Student: The target is a HIT family protein from the Terrabacteria group: MNDCIFCKIIKGDIPSYTVYENDDVKAFLDTNPNADGHVLVVPKTHYENLFDTPDEMLTKMIDTIKTEIYPLLKEKLHVDGLTICQNNFHGQEVKHFHIHLIPRYKQDAFKCTFDESQVHPVADTYEKLKD

The starting antibody Fv, with its heavy (HC) and light (LC) chains each numbered sequentially, is: VH: EVQLVQSGAEVKKPGSSVKVSCKASGGSFSKSSISWVRQAPGQGLEWMGGINTYLDYPNYAQKFQGRVTITADESTSTAYMELSSLRSEDTAVYYCARSTQIGVIGAPYFESWGQGTLVTVSS VL: NFMLTQPHSVSESPGKTVTISCTRSSGDIGFRPVYWYQQRPGSAPTTVIYRNDRRPSGVPDRFSGSIDSSSNSASLTISGLKTEDEADYYCQSGSYQQLALVFGGGTKLTVL

A model of the two together, with the target as the first chain:
Amino acid sequence: MNDCIFCKIIKGDIPSYTVYENDDVKAFLDTNPNADGHVLVVPKTHYENLFDTPDEMLTKMIDTIKTEIYPLLKEKLHVDGLTICQNNFHGQEVKHFHIHLIPRYKQDAFKCTFDESQVHPVADTYEKLKD
Amino acid sequence: EVQLVQSGAEVKKPGSSVKVSCKASGGSFSKSSISWVRQAPGQGLEWMGGINTYLDYPNYAQKFQGRVTITADESTSTAYMELSSLRSEDTAVYYCARSTQIGVIGAPYFESWGQGTLVTVSS
Amino acid sequence: NFMLTQPHSVSESPGKTVTISCTRSSGDIGFRPVYWYQQRPGSAPTTVIYRNDRRPSGVPDRFSGSIDSSSNSASLTISGLKTEDEADYYCQSGSYQQLALVFGGGTKLTVL
Repeated sequence: MNDCIFCKIIKGDIPSYTVYENDDVKAFLDTNPNADGHVLVVPKTHYENLFDTPDEMLTKMIDTIKTEIYPLLKEKLHVDGLTICQNNFHGQEVKHFHIHLIPRYKQDAFKCTFDESQVHPVADTYEKLKD
Repeated sequence: EVQLVQSGAEVKKPGSSVKVSCKASGGSFSKSSISWVRQAPGQGLEWMGGINTYLDYPNYAQKFQGRVTITADESTSTAYMELSSLRSEDTAVYYCARSTQIGVIGAPYFESWGQGTLVTVSS
Repeated sequence: NFMLTQPHSVSESPGKTVTISCTRSSGDIGFRPVYWYQQRPGSAPTTVIYRNDRRPSGVPDRFSGSIDSSSNSASLTISGLKTEDEADYYCQSGSYQQLALVFGGGTKLTVL
């Protein structure tokens, strides 16, 4: 909490390229963007991950994305699509819950990469999941 | 191509301060970041800190917190690094480096480097 | 705080291929881009790889970069090694959470 970079941004101790802000939610540009208009949407209350975040806050964040942030991206940057992702635990660099909004543009080369050598046959995975 | 020209070599006594300048030309200064990197004789590169010139926000490596001050003057397209309470271990070549990636944290990659400024600290 | 660990030195004959590793001590190497710099004696560093695997204009395509998530490391590969490639090489990355940029310790490349 005291060393959380996003909490410092929310308090104003560290500046940000703020896109939208209300009482519950702050949205600012990612400074290592995957695309023009790559936004981080964070709750102003510190929750570490999706599973620590109350449903009420999740609803407010999604509503803000739908009604305020995406329309702004569409109007100002003429985005063709939107990829939304959220990382928890492994893959999460900052332990303050945040949602990535990654604009998509026609003819972009955006791809998720993964290590196919660690993917097993689907039936084997299914057997591990069965009760 | 942006060129970075640094002030000349300096000889300093222990306990004093040094202020090195870095003037940018051939590109926009106000939408860039300037970092300071030093290299002691025979040693590797060490990041000291940088400044986001758009937000006017400096950031310092923990090792130098309290001893280093990094500033920028947009009107002259010049960044400055001041290191205080000098010791013999501060003898090094000091480089400035510029990036157009203007994050809150210092530059992720350095597109241009200054020629270096030798600062010698001796009694 | 994290560290980037490089071998102290590597050597190889002209025409051969050399790979310089850069291992990150904490945090995922893939969270932040890795950059590689070449420094010849008496000169300022110059960038040879940015954003993991991209070359600036003027850098030969025999320089390449890669990331290996399983070993939490980055690599600089120089193929078709030339005597002019003899230099010190540094990797660099950062941490958003710690507001820090870090250089690797450097690798002296000797050709022959």

Tutor: Every structure and outcome here is a computed prediction, with no experimental check behind it.

Student: Does HC I102G with LC F31N compromise recognition of the target?

Tutor: No, predicted recognition improves, and this candidate becomes the working design. HC I102 only grazes target Y17, whereas glycine forms a backbone-to-backbone hydrogen bond with target T31, perhaps because shedding the side chain lets the loop approach. LC N31 keeps the phenylalanine's contacts with target G91 and E93 but gives up Q92. Nearby, LC D28 gains a hydrogen bond to target H90, and LC S95 gains one to target E93. Either mutation could be responsible.

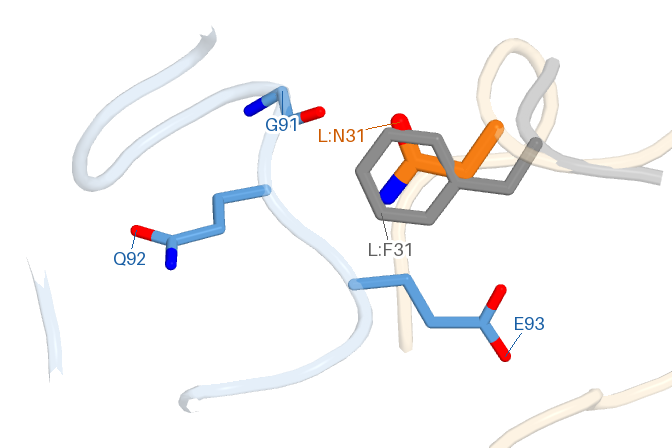
LC F31N beside target G91, Q92 and E93, with the old side chain gray, the new one orange and target residues blue. Here and below, any dashes link polar atoms that lie close in one sampled model; the discussion ignores those that don't recur across predictions.

Student: Consider LC D28Y with LC R51Q. Does the pair raise, lower or preserve binding?

Tutor: It roughly preserves predicted binding, so the working design stays. LC Y28 still rests against target H90, without the aspartate's hydrogen bond. LC Q51 loses the arginine's bonds to target N32 and the P33 backbone, and HC G102 loses its backbone bond to target T31. The contacts don't explain why these losses cost so little.

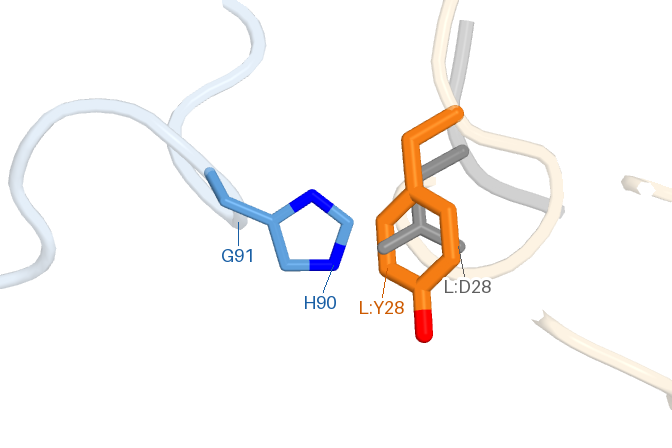
LC D28Y beside target H90 and G91.

Student: If HC Y54L and LC S95K go in, is the complex more or less stable?

Tutor: Far less stable, the predictions say. HC L54 lies against target Y17, as the tyrosine does. LC K95, however, hardly reaches target E93, to which the serine hydrogen-bonds, and the bonds from HC G102 to target T31 and LC D28 to target H90 disappear. Lysine may be too long here despite its complementary charge, though losing the HC ring could also matter.

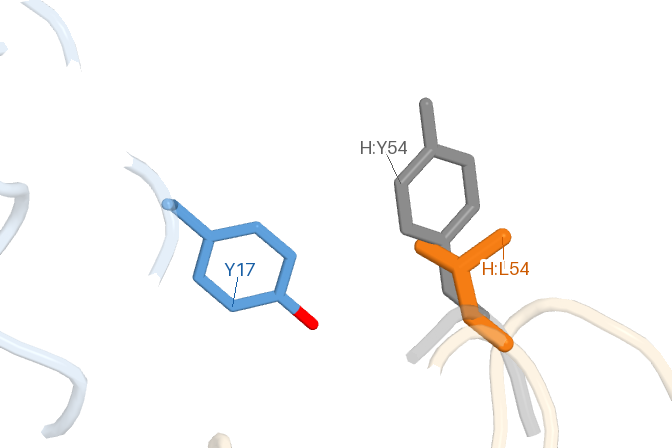
HC Y54L beside target Y17.

Student: How would you classify HC N52D with LC Q98N for affinity: enhancing, neutral or detrimental?

Tutor: Enhancing, as modelled, and both mutations join the working design. HC D52 hydrogen-bonds to target Y17 just as the asparagine does, and a charged carboxylate may accept that bond more strongly. Neither residue at LC 98 makes lasting contact with the target, but an indirect effect is possible. Elsewhere, HC Q101 now meets target P33, and LC Y96 meets target V94.

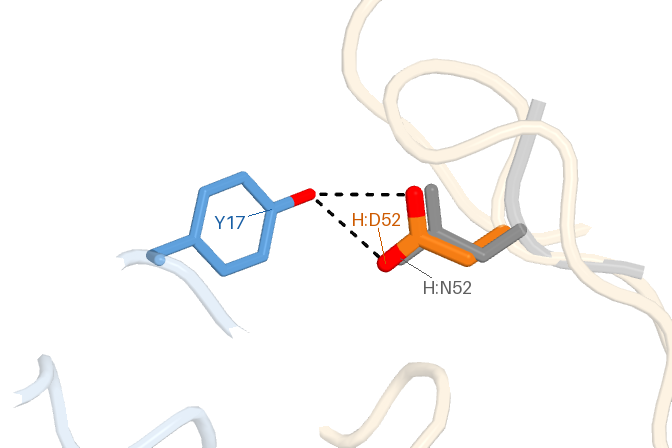
HC N52D beside target Y17.

Student: LC D28T with LC Q97S: good idea or bad idea for binding?

Tutor: Bad idea; predicted binding drops. LC Q97 hydrogen-bonds to the backbone of target D3 and I5 and lies against C4 and I5. Serine only brushes D3, probably for lack of reach. LC T28 also gives up the bond to target H90. A new bond from LC N31 to the target G91 backbone apparently doesn't compensate.

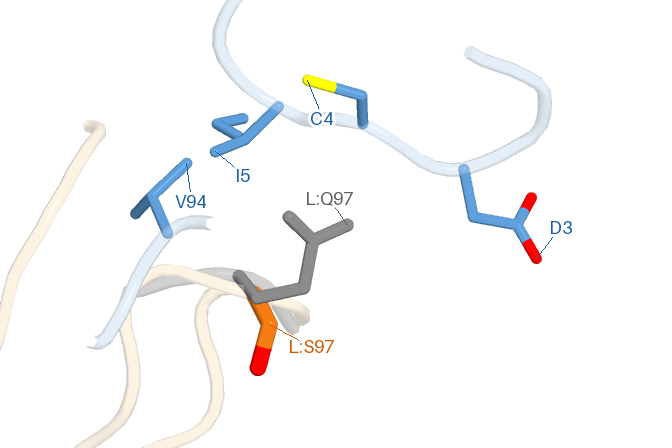
LC Q97S beside target D3, C4, I5 and V94.

Student: Would HC Y57R with HC G102R be a step backward?

Tutor: Yes, predicted binding worsens greatly. In the working design, HC Y57 covers target I14 and P15, while HC G102 sits lightly against target T31. This candidate cannot be placed reliably on the target, so its contacts are unknown. Arginine plausibly suits neither that nonpolar patch nor a close backbone approach.

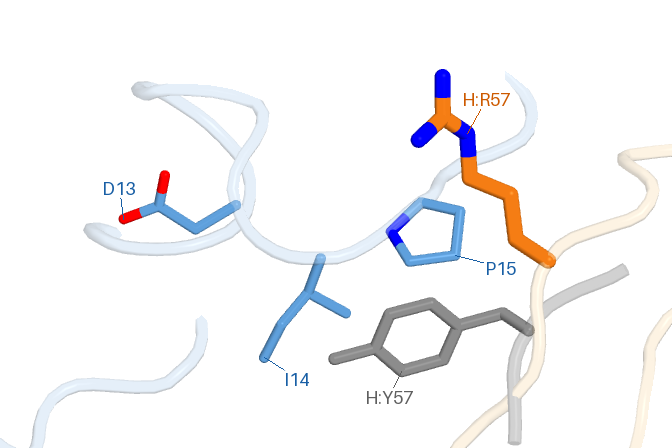
HC Y57R with target D13, I14 and P15.

Student: Does HC Y54F with HC I105L compromise recognition?

Tutor: No, predicted recognition is essentially unaffected, and neither mutation is kept. HC F54 retains the contact with target Y17, suggesting that the binder's hydroxyl is dispensable. HC L105 loses the isoleucine's contact with target I9 and its backbone bond to target T31. HC G102 picks up a backbone bond to T31, which may offset that.

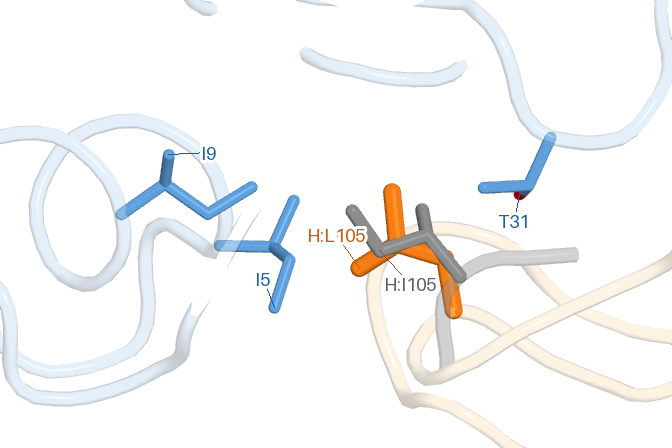
HC I105L beside target I5, I9 and T31.

Student: Consider HC P108V with LC Y35V. Is binding raised, lowered or preserved?

Tutor: Raised, according to the predictions, and both enter the working design. HC V108 settles against target N32, where the proline has no lasting contact. LC Y35 only skims that same asparagine, and LC V35 stays clear of the target. The smaller LC residue might make room for the HC valine, but neither is tested alone. The gain comes despite LC Y96 leaving target V94 and LC Q97 leaving target C4.

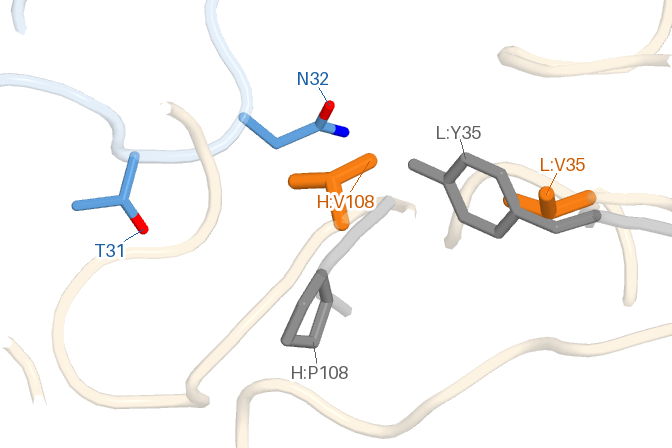
HC P108V and LC Y35V with target T31 and N32.

Student: With HC Y57R and LC L99F, would the complex be more or less stable?

Tutor: Much less stable is the prediction. These mutations replace the HC tyrosine on target I14 and P15 and the LC leucine on target I5, and no trustworthy bound arrangement emerges. Both candidates carrying HC Y57R fare very poorly, which casts suspicion on the arginine without clearing LC F99.

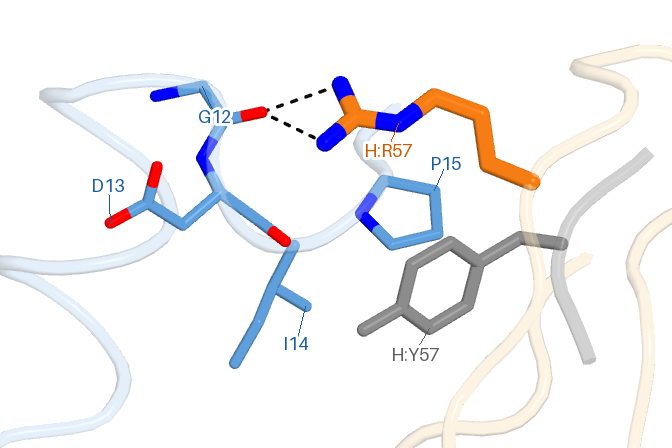
HC Y57R with target G12, D13, I14 and P15.

Student: Is LC R51S with LC Y96R enhancing, neutral or detrimental for affinity?

Tutor: Detrimental to predicted affinity. LC S51 loses the bonds to target N32 and P33. LC R96 keeps the backbone bond to target E93, but trades the tyrosine's contact with target F6 for a salt bridge to D30 and contact with V94. LC S95 and LC Q97 also lose their bonds to target E93. Since the earlier candidate with LC R51Q holds steady, LC Y96R seems the likelier cause, salt bridge notwithstanding.

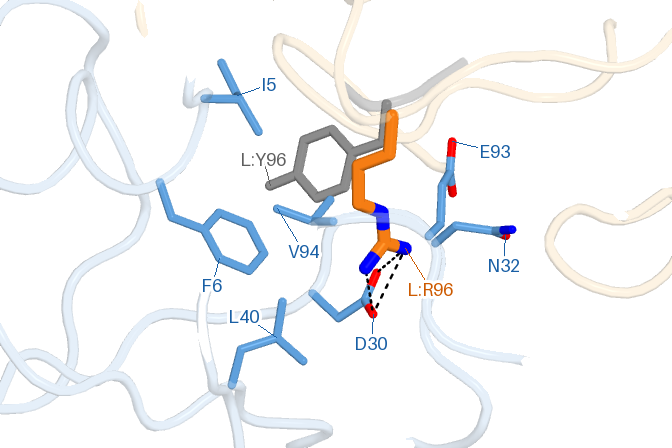
LC Y96R among target residues including F6, D30, E93 and V94.

Student: HC G102T with LC N31Y: good or bad for binding?

Tutor: Bad; computed binding falls. HC T102 hydrogen-bonds to target Y17 in place of the glycine's backbone bonds to target T31. LC Y31 touches target G91 and E93 like the asparagine, so its ring adds no partner. LC S95 and LC Q97 again lose their bonds to target E93. Extra bulk at either position may shift the loops.

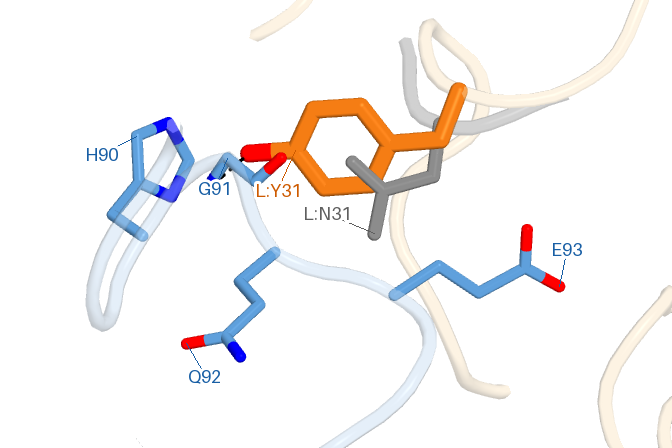
LC N31Y beside target H90, G91, Q92 and E93.

Student: Would HC D52F with LC N31D set this binder back?

Tutor: Yes, modelled binding is far worse, with no dependable placement from which to read new contacts. Phenylalanine cannot reproduce the hydrogen bond from HC D52 to target Y17. Aspartate at LC 31 would put a negative charge where asparagine touches target G91 and the acidic E93. Either is a plausible cause.

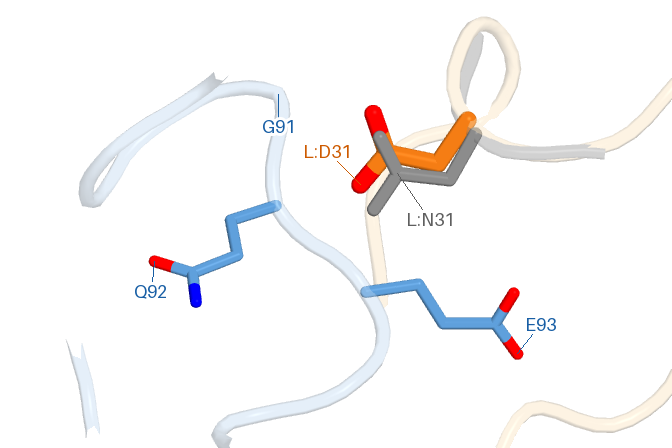
LC N31D, laid onto the working design's pose, beside target G91, Q92 and E93.

Student: Does HC Y57W with LC S95L compromise recognition?

Tutor: Yes, recognition is predicted to suffer. HC W57 still covers target I14 and P15, but LC L95 merely leans on target E93, where serine donates a hydrogen bond. HC Q101 also leaves target P33. Replacing a carboxylate's polar partner with a greasy one is a likely cost, although the larger HC ring may contribute.

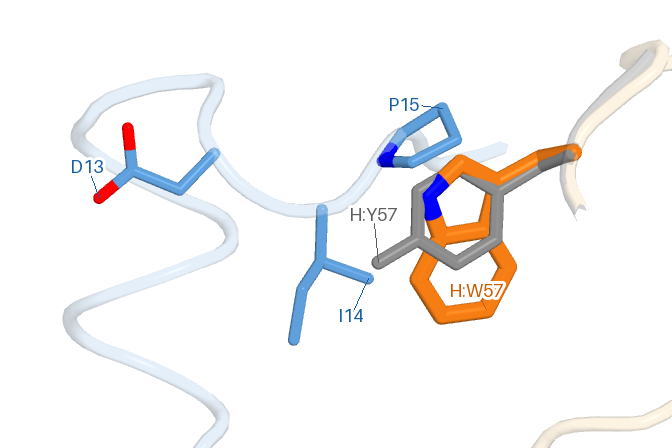
HC Y57W beside target D13, I14 and P15.

Student: Consider LC P33L with LC Q97P. Do they raise, lower or preserve binding?

Tutor: They lower predicted binding sharply. LC L33 makes only glancing contact with target N32, against which the proline sits. LC P97 loses the glutamine's bond to target D3, its contact with I5 and its backbone bond to E93, and LC S95 loses its bond to that glutamate too. Proline lacks a backbone NH and restricts the chain, so it may disturb this whole stretch of CDR-L3.

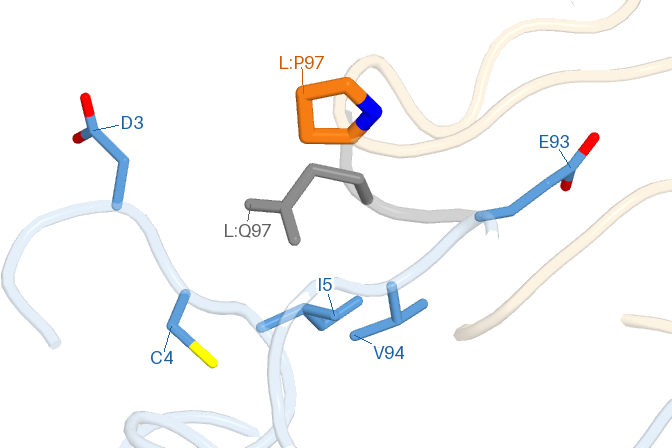
LC Q97P with target D3, C4, I5, E93 and V94.

Student: If HC L55F and LC R32F go in, is the complex more or less stable?

Tutor: Less stable, as computed. HC F55 meets the same target residues as the leucine, P15, S16 and Y17, but neighboring HC D52 loses its bond to target Y17, possibly through crowding. LC F32 abandons the arginine's contact with target E93 and removes a positive charge near it. LC Y96 also leaves target F6, gaining contacts with target N32 and E93.

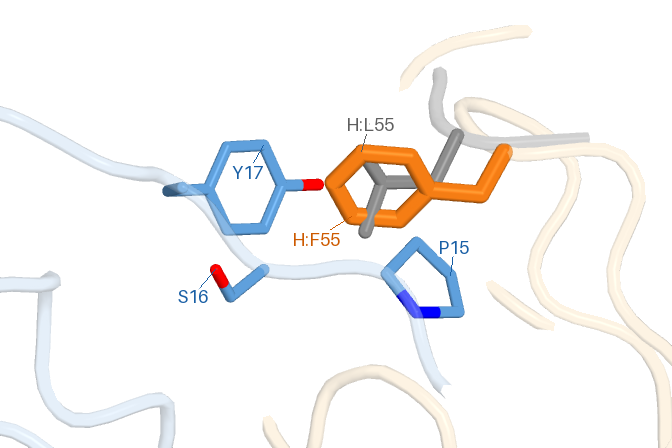
HC L55F beside target P15, S16 and Y17.

Student: Classify LC R32N with LC Q97E: enhancing, neutral or detrimental?

Tutor: Detrimental to expected affinity. The new LC asparagine hydrogen-bonds to target E93, where the arginine simply rests against it. LC E97 keeps its backbone bond to target E93 but loses D3 and I5, perhaps because glutamate cannot donate glutamine's side-chain hydrogen bond. Across the interface, HC Q101 and HC V108 lose their contacts with target P33 and N32, respectively.

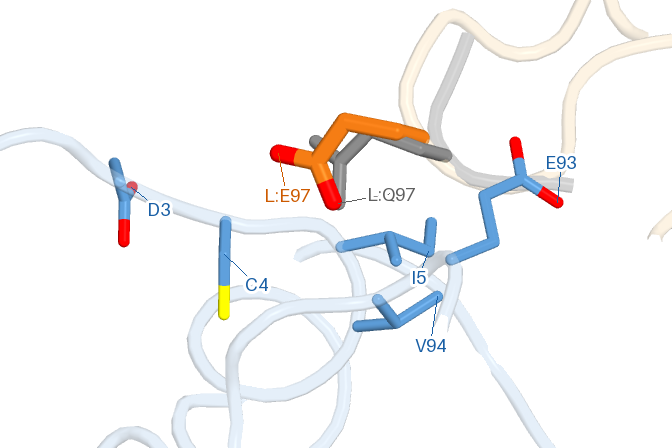
LC Q97E with target D3, C4, I5, E93 and V94.

Student: HC Y57M with HC G102N: good idea or bad idea?

Tutor: Bad idea; predicted binding drops steeply. HC M57 still reaches target I14 and P15, though a flexible chain may cover them less well than a ring. HC N102 lies against target Y17 and forfeits the glycine's backbone bonds to target T31, much as threonine does. How the loss divides between the mutations is unclear.

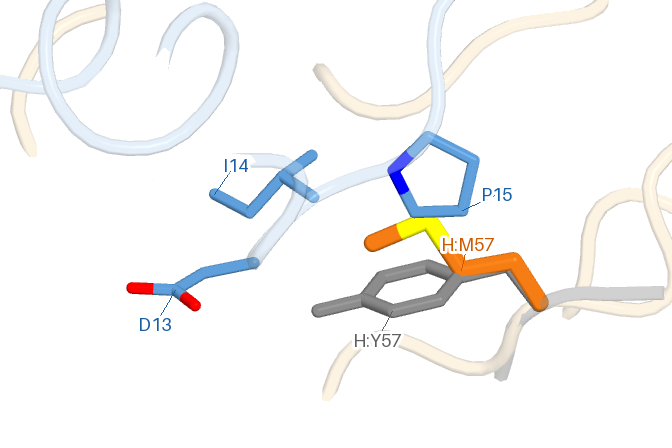
HC Y57M beside target D13, I14 and P15.

Student: Which design ranks best overall?

Tutor: The working design with HC N52D, I102G and P108V and LC F31N, Y35V and Q98N. It ranks far above the start in the predictions, with a confidently modelled interface. Its sequence is: VH: EVQLVQSGAEVKKPGSSVKVSCKASGGSFSKSSISWVRQAPGQGLEWMGGIDTYLDYPNYAQKFQGRVTITADESTSTAYMELSSLRSEDTAVYYCARSTQGGVIGAVYFESWGQGTLVTVSS VL: NFMLTQPHSVSESPGKTVTISCTRSSGDIGNRPVVWYQQRPGSAPTTVIYRNDRRPSGVPDRFSGSIDSSSNSASLTISGLKTEDEADYYCQSGSYQNLALVFGGGTKLTVL

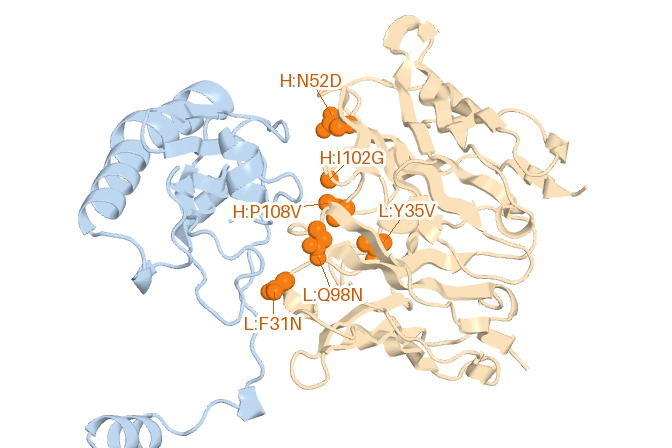
The whole final complex, with the target pale blue, the binder pale orange and side chains that differ from the start as orange spheres.

Student: What does this target want from a binder?

Tutor: Because the mutations come in pairs, preferences at single positions are inferences. Along target I14 to Y17, the predictions favor tyrosine at HC 57, leucine at HC 55, either tyrosine or phenylalanine at HC 54, and a hydrogen-bonding aspartate at HC 52. At target T31 to P33, they favor glycine at HC 102 for a close backbone approach, with packing from HC Q101, HC V108 and LC P33.

Around target E93, they favor asparagine at LC 31, arginine at LC 32 and a small donor, serine, at LC 95. Near the target's N-terminus, they favor LC Y96 on target F6, LC L99 on target I5, and glutamine at LC 97 to reach the target D3 backbone. The hydrogen bonds from LC D28 and LC R51 look more negotiable.

The predictions argue against replacing HC Y57, especially with arginine, adding a side chain at HC 102, enlarging LC S95, or swapping LC Q97 for serine, proline or glutamate. They also suggest caution with a negative charge beside target E93, and with any new salt bridge or hydrogen bond that displaces the contacts around it.